# Reshaping a nanobody against the helical face of a NYN domain

The surface covered by this nanobody was a largely helical patch on a bacterial NYN domain-containing protein, where aliphatic and aromatic side chains lay alongside a few charged ones. None of the binders described here was made or assayed, so every structure and outcome is a prediction.

Target sequence: MQKPLDNFAYIDNTNLYKGCKAEGFKVDYIKFRRYLTERHKVKIAYMFIGFVAGNEEMYKQFQEWGYTLIFKPTIPNEGAIKGNCDAELVLQATIDFYEKKYEQAIIVTSDGDFACLVKFLQKSNSLGAILSPRLSERCSSLLKRIGVKITFLPEVKNLIEYIK

Starting nanobody: QVQLQESGGGLVQPGGSLRLSCAASGRTSNILIASWFRQAPGKEREFVATALWVLGMIFYADSVQGRFTVSRDNAKNTVYLQMNSLKPEDTAVYYCAIYAQVNKPNAYRYWGQGTQVTVSS

The two are predicted to dock like this:
Amino acid sequence: MQKPLDNFAYIDNTNLYKGCKAEGFKVDYIKFRRYLTERHKVKIAYMFIGFVAGNEEMYKQFQEWGYTLIFKPTIPNEGAIKGNCDAELVLQATIDFYEKKYEQAIIVTSDGDFACLVKFLQKSNSLGAILSPRLSERCSSLLKRIGVKITFLPEVKNLIEYIK
Amino acid sequence: QVQLQESGGGLVQPGGSLRLSCAASGRTSNILIASWFRQAPGKEREFVATALWVLGMIFYADSVQGRFTVSRDNAKNTVYLQMNSLKPEDTAVYYCAIYAQVNKPNAYRYWGQGTQVTVSS
């Protein structure tokens, strides 16, 4: 007997934070985690974020708020790995697909660098949604041309915005 | 059962080139993803490159971008890392990992044993 799996979210945090700020609001990460659960059936919310020494309390807060952090080191010296959050996100989402970890993937970005991942997931009937931190006119045309439904987060900001 | 064997490492002068090979023994039908990592003495293992051919995407660490190239030959079950303009800081043991289909649709991850690259001034 097969049961439907829950969804996983793959969050480009810099794009989320900066994109929402550019559209005039700050994201409330507690509200956003709830939004992911309630609107998109997200069981695991992967947040791809650079590691910066001294930010450990912030990282603890994200984990307490229900995010699973995937770090890449920033460059503090020559021995540190300098990577690309895009690479880690794409790799994790693709491996999880082949390991059959999720029913559908929720991709949180407005960046066209993810277009190939989105096309793959769509062709595989495994794309749940794209959640764009930017409104349509500022969301990548590469994503829009795929022809999948994109939810523009500024249009639902009353559900996810931080209010002091 | 699939095993990976890296080869092509060795001693090279700064500015030189090497091509590493990562050959899969056993039966694979399609190499979907390949990654290269390296570990220098006293340092953590670091990412070098990941090719997701299934998506048409290839990522490189900033430290090797423009100097290193990943490729594959599915007929030979082999992944390559072409390393040009080598620097002393590229000295490390290089490891490959692949994600390959054996019985469709399932894919499995396989790891190599490593090959030493030494760039001596």

Residues are numbered sequentially along each chain, without an antibody numbering scheme. All three of the binder's recognition loops, or CDRs, reached the patch. In CDR1, L32 touched target Y98 and I33 touched target L91. In CDR2, L52, V54, L55, M57 and F59 spread across the helices, while Y99 of CDR3 met target I95, Y98 and E99. Each step applied one or two substitutions to the best design so far.

## CDR3 position 99 and the CDR2 loop

The first step was F59Y + Y99F. Binder F59 had rested on target D86, A87 and V90, while binder Y99 had lain against target I95 and Y98 and hydrogen-bonded to target E99. With this pair, the binder was predicted to grip the target worse. No reliable pose emerged, so the cost could not be assigned to either the hydroxyl added at 59 or the one removed at 99.

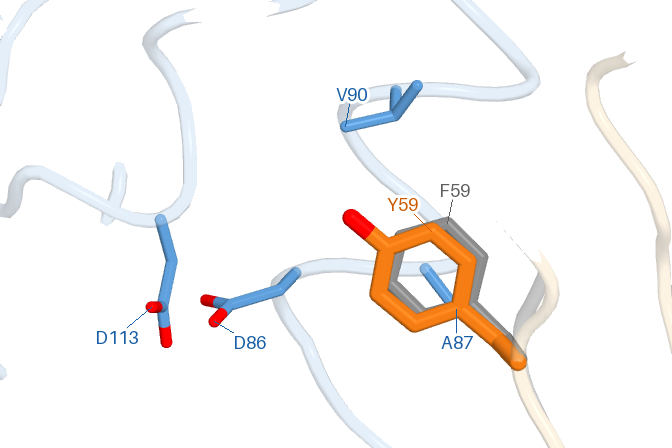
F59Y is laid onto the earlier pose, with the old side chain gray, the new one orange, and target D86, A87, V90 and D113 blue. Each close-up shows one of several predicted models, with close polar atoms joined by dashes; a bond that most other predictions lack is treated as absent in the text.

Next, Y99D alone exchanged the same tyrosine for a short, acidic side chain. With it in place, the modelled target was engaged worse than by the starting design. The binder's position was uncertain, but aspartate probably offered too little nonpolar surface to target I95 and brought a like charge near target E99.

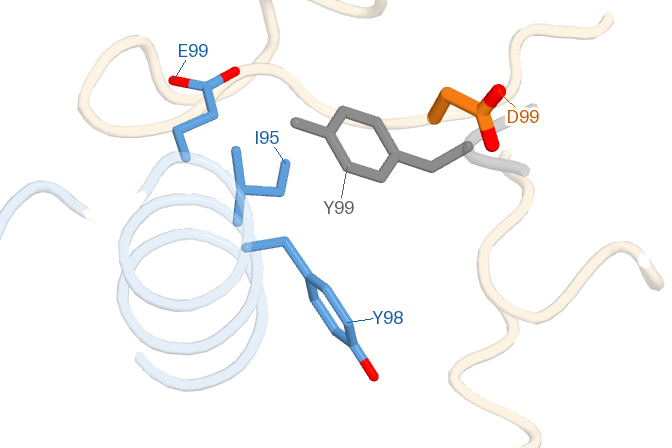
Y99D is overlaid on the earlier pose beside target I95, Y98 and E99.

V54S + Y99W enlarged that ring and put a small polar residue in place of binder V54, which had touched target Y98 and F120. Under this variant, the interaction was expected to be disfavoured, and no dependable pose was found. Serine may have given up nonpolar contact, or tryptophan may have been too bulky. The starting design remained the best so far.

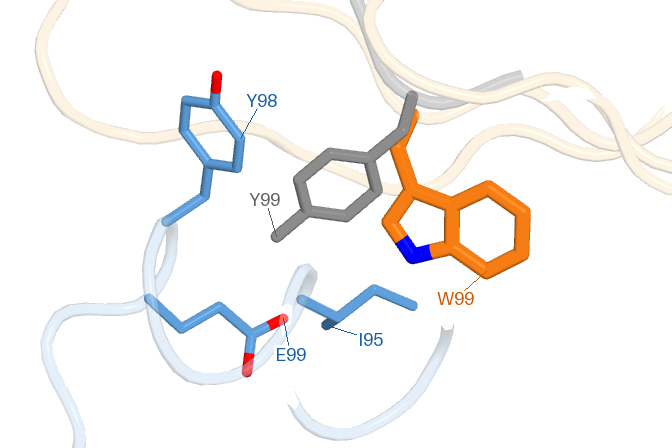
Y99W is superimposed on the earlier pose with target I95, Y98 and E99.

## Around target Y98, K100 and F120

L32I + N106R changed a CDR1 leucine that leaned on target Y98 and a CDR3 asparagine that only grazed target K100. Computationally, the binder carrying both bound favourably compared with the start, and they were carried forward.

Binder I32 kept the contact with target Y98, and R106 lay against target K100. The pose shifted, bringing binder I33 onto target T94 and binder A107 onto target Y98, while binder Y99 lost its hydrogen bond. Arginine and lysine are both positive, so any benefit from their contact more plausibly came from reach than from charge. This step did not separate the two substitutions.

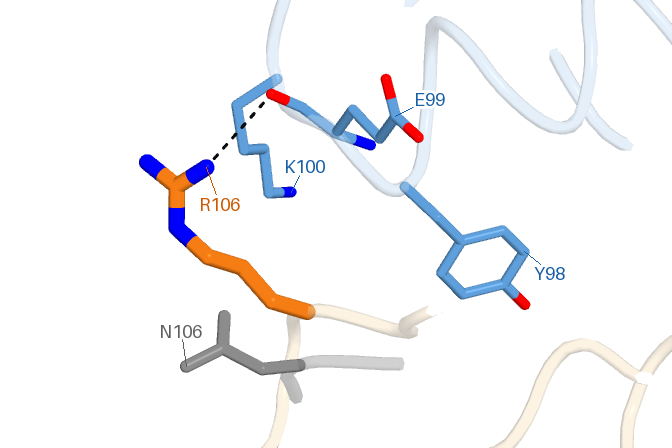
N106R is shown with target Y98, E99 and K100.

Y99G + P105Y altered two CDR3 residues: Y99, now resting on target I95, and P105, which touched target K100. Grafting them onto the best design so far greatly loosened its predicted grip and left no trustworthy pose. Glycine removes a side chain altogether, and both gaining glycine and losing proline tend to free a backbone, so the loop may have lost shape as well as contact.

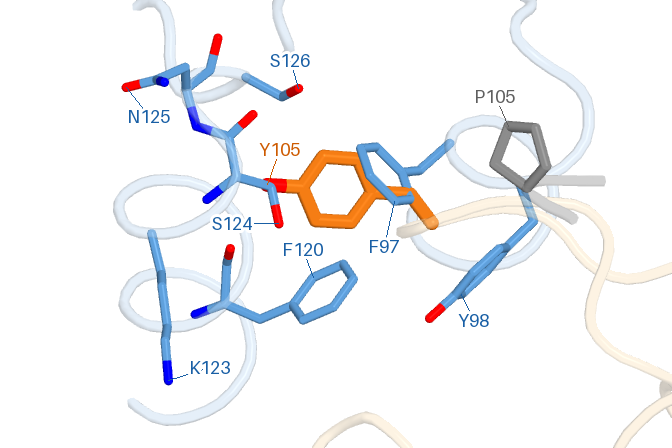
P105Y is placed on the earlier pose among target residues including F97, Y98, F120 and K123.

L55T replaced a CDR2 leucine nestled against target L117 and F120. When it came to this substitution, computed binding got far worse, and the binder could not be placed with confidence. Threonine is shorter and carries a hydroxyl, which probably made it a poor partner for these hydrophobic side chains.

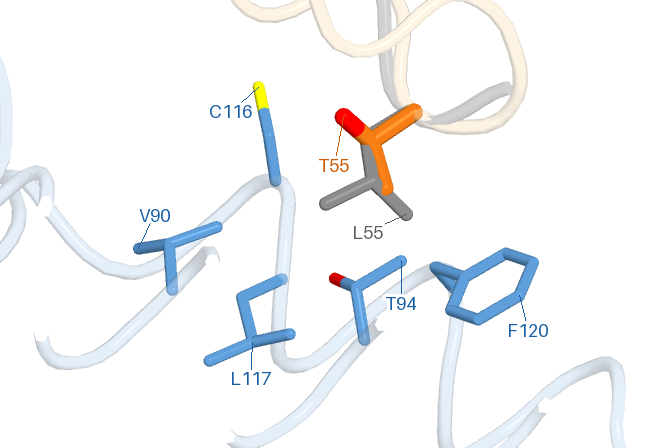
L55T appears with target V90, T94, C116, L117 and F120.

R106F put an aromatic ring where the binder's arginine had lain along target K100. With R106F, the binder was predicted to hold the target less well. Phenylalanine still touched that lysine, so the contacts alone did not explain the loss. A flexible, water-compatible side chain may have suited this charged neighbourhood better.

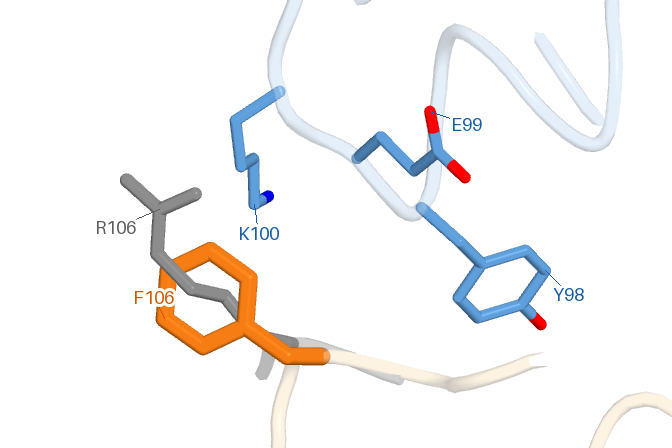
R106F is drawn beside target Y98, E99 and K100.

I32F enlarged the CDR1 residue that met target Y98. With it in place, the modelled target was engaged far worse than by the best design so far. No convincing pose remained. Since leucine and isoleucine had both fitted here, the larger, rigid ring was a likely source of trouble.

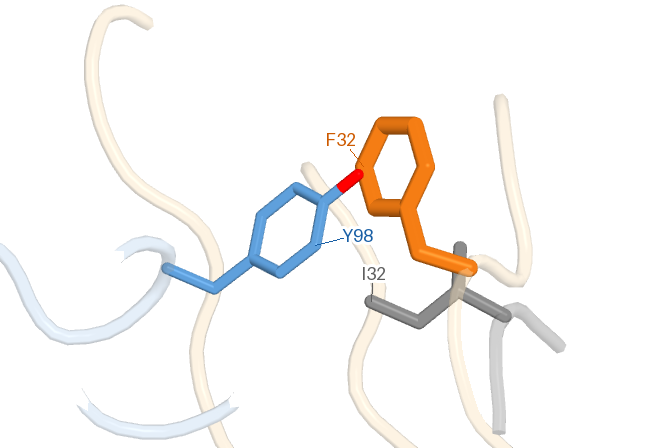
I32F is shown next to target Y98.

R106Y offered tyrosine in place of the arginine beside target K100. Under this variant, the predicted interaction was disfavoured. Binder Y106 made no lasting contact, and binder A107 came away from target Y98. Together with R106F, this suggested that a ring was a poor substitute for arginine here, even with a polar tip.

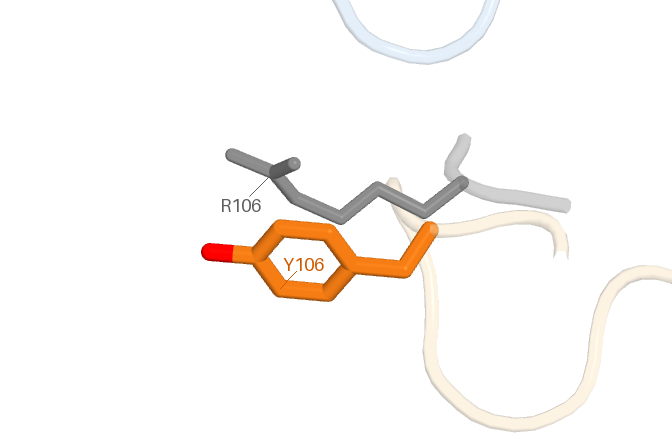
R106Y is shown with the old binder laid onto the new pose and no target residue near enough to draw.

## Along the helix from target D86 to E99

I33Q + P105W changed the CDR1 isoleucine lying on target L91 and T94, along with the CDR3 proline beside target K100. Computationally, this binder bound very unfavourably compared with the best design so far, and its placement was unresolved. A polar amide against target L91 could have been costly, as could a bulky tryptophan in place of the loop's proline.

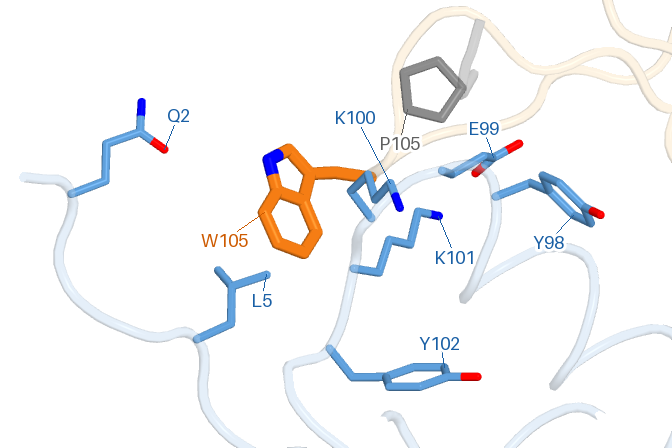
P105W is laid onto the earlier pose near target residues including Y98, E99, K100 and Y102.

F59L + R106I replaced the CDR2 ring spanning target D86, A87 and V90 and the arginine at target K100. Adding the pair to the best design so far weakened its predicted grip. Binder L59 reached only target A87, and I106 merely brushed target Y98 and K100. Both smaller side chains covered less of the target, and either could have contributed.

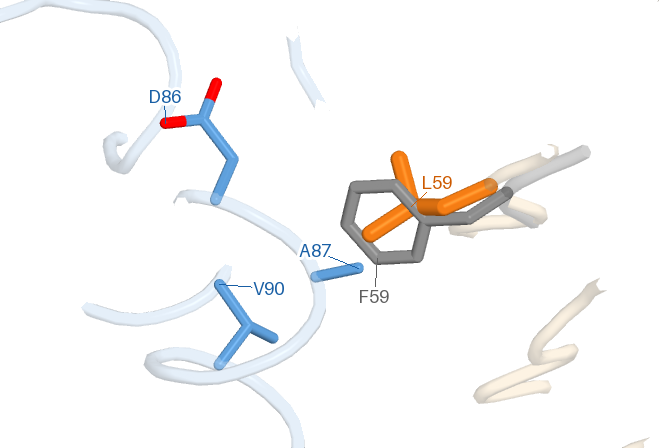
F59L is shown against target D86, A87 and V90.

A107F added a ring to the small CDR3 alanine that touched target Y98. Here, predicted binding got better, and the substitution joined L32I + N106R in the best design so far.

Binder F107 spread over target I95, Y98 and E99, and its backbone hydrogen-bonded to that glutamate. Binder Y99 gained target L91 and binder P105 moved from target K100 to E99, although binder I33 and V54 lost target T94 and F120, respectively. As the only substitution, A107F earned the credit, probably by covering helix surface that alanine could not reach.

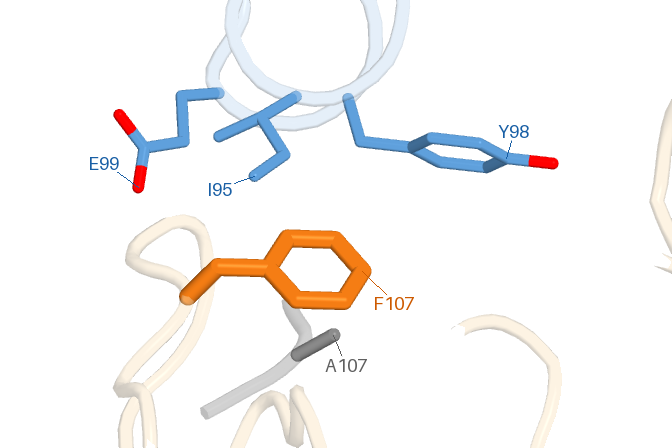
A107F appears with target I95, Y98 and E99, with the old binder laid onto the new pose.

L52I + R109Y changed a CDR2 leucine seated on target V90, L91 and T94 and a CDR3 arginine with no consistent partner. With both, the modelled binder gripped the target worse. Binder I52 lost target T94, while Y109 reached target I95. The pose shifted and other contacts were traded: binder V54 regained target F120, for example, but framework residue F47 left target A87. The new contacts evidently did not make up for what was disturbed.

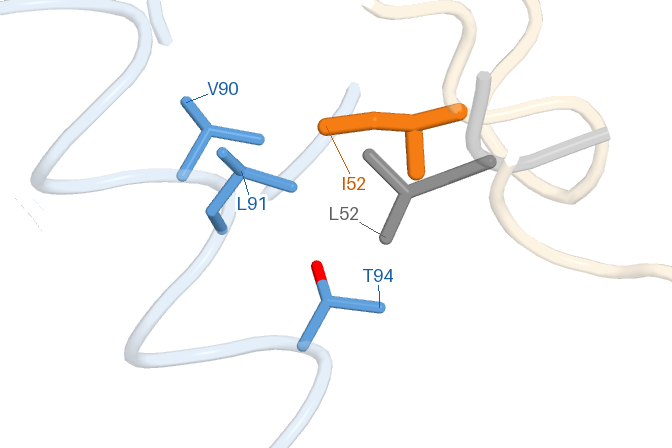
L52I, from the paired substitution, is shown with target V90, L91 and T94.

L52I was then tried alone, on the same leucine over target V90, L91 and T94. With it in place, the target was predicted to be engaged worse than by the best design so far. Again binder I52 missed target T94 and binder F47 left target A87. Binder V54 recovered target F120, but binder P105 and F107 no longer pressed on target E99. Isoleucine branches closer to the backbone than leucine, so shape seemed to matter here even at equal size.

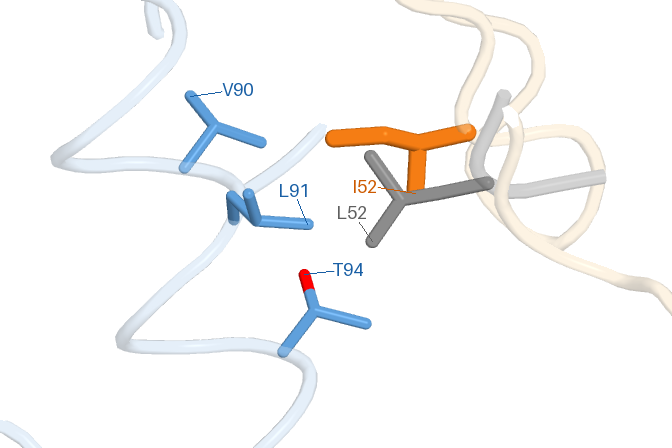
L52I alone is shown with target V90, L91 and T94.

## Where the two target helices meet

V54P + Y99M replaced the CDR2 valine then touching target Y98 and the CDR3 tyrosine then on target L91 and I95. Under this variant, the computed interaction was favoured, and both substitutions were kept.

In a shifted pose, binder P54 bridged target Y98 and F120, and M99 lay along target I95, Y98 and E99. Binder I33 regained target T94, and binder R109 reached target I95. In exchange, binder F107 lost target I95 and its backbone hydrogen bond, and binder P105 left target E99. Proline may have steadied CDR2, and flexible, nonpolar methionine may have followed the helix more easily than a ring, but neither was tested alone.

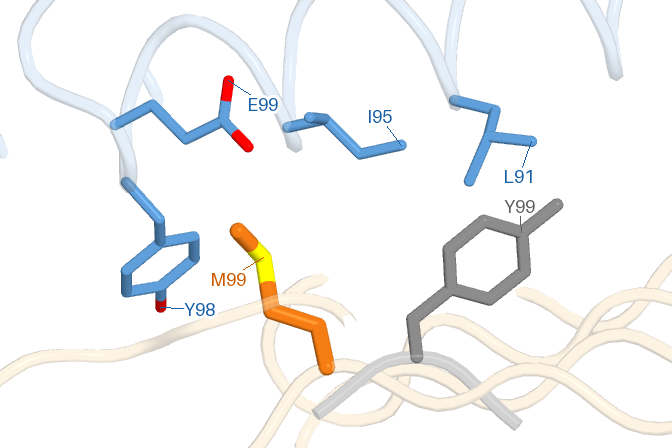
Y99M is drawn with target L91, I95, Y98 and E99.

L55Y + M57Q changed the CDR2 leucine on target L117 and F120 and the nearby methionine on target V90 and C116. Grafting them onto the best design so far sharply loosened its predicted grip, with no credible pose to inspect. Tyrosine may have crowded the site, or glutamine may have been too polar for the surface methionine had covered.

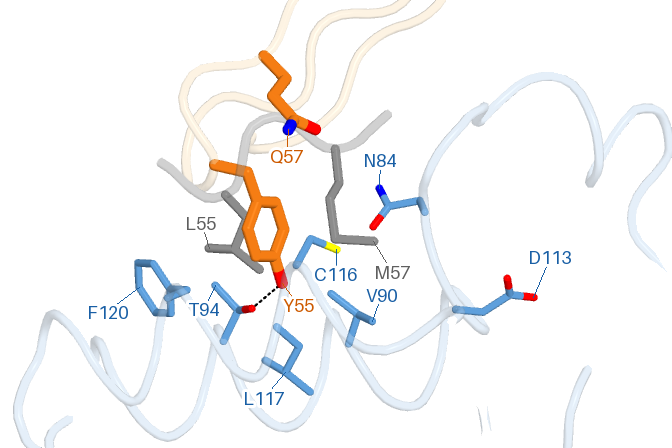
L55Y + M57Q is shown among target residues including V90, C116, L117 and F120.

L55I exchanged that leucine on target L117 and F120 for its isomer. Predicted binding stayed about where it was, and leucine was retained. Binder I55 kept both partners and added target T94 and C116, while target N84 gained a contact with binder F59 and a backbone hydrogen bond from binder Y60. The site apparently accepted either aliphatic shape, and the extra contacts brought no clear gain.

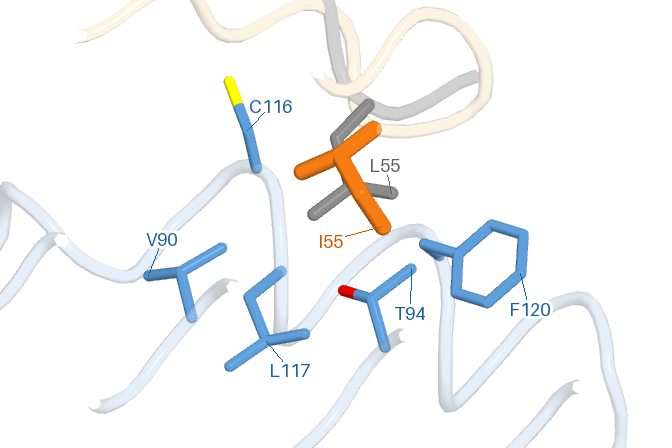
L55I appears with target V90, T94, C116, L117 and F120.

## The interface as a whole

The overall best design carried L32I + V54P + Y99M + N106R + A107F. It was predicted to bind far better than the start, with a confidently modelled interface.

Final nanobody: QVQLQESGGGLVQPGGSLRLSCAASGRTSNIIIASWFRQAPGKEREFVATALWPLGMIFYADSVQGRFTVSRDNAKNTVYLQMNSLKPEDTAVYYCAIMAQVNKPRFYRYWGQGTQVTVSS

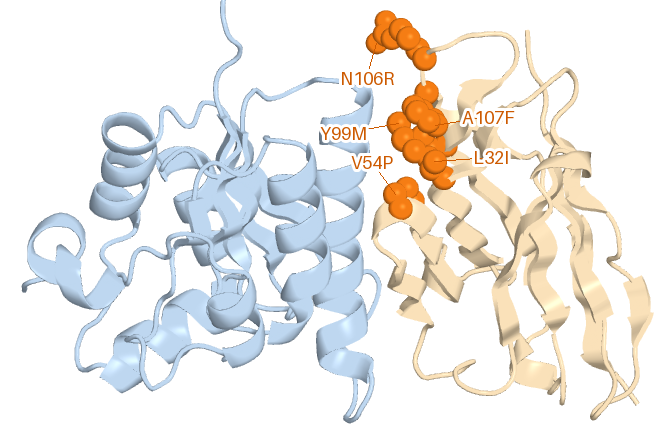
The final complex is shown with the target pale blue, the binder pale orange, and side chains that differ from the start as orange spheres.

The predictions favoured a closely fitted, mostly nonpolar cover for the target's helices. CDR2 supplied much of it: leucine at 52 on target V90, L91 and T94, leucine or isoleucine at 55 on target L117 and F120, methionine at 57 on target V90 and C116, and phenylalanine at 59 across target D86, A87 and V90. Binder I33 extended this surface, although positions 33, 57 and 59 were only ever changed alongside another.

Around target Y98, the favoured binder had an aliphatic residue at 32, phenylalanine at 107, and proline at 54 paired with methionine at 99. Arginine was preferred to the rings tried at 106, though it was not among the final design's main contacts.

The predictions argued against threonine at 55, aspartate at 99, phenylalanine at 32 and even the modest switch to isoleucine at 52. Hydrogen bonds to target E99 were lost in steps that improved predicted binding, which suggested that this surface rewarded well-shaped nonpolar side chains more than the preservation of those bonds.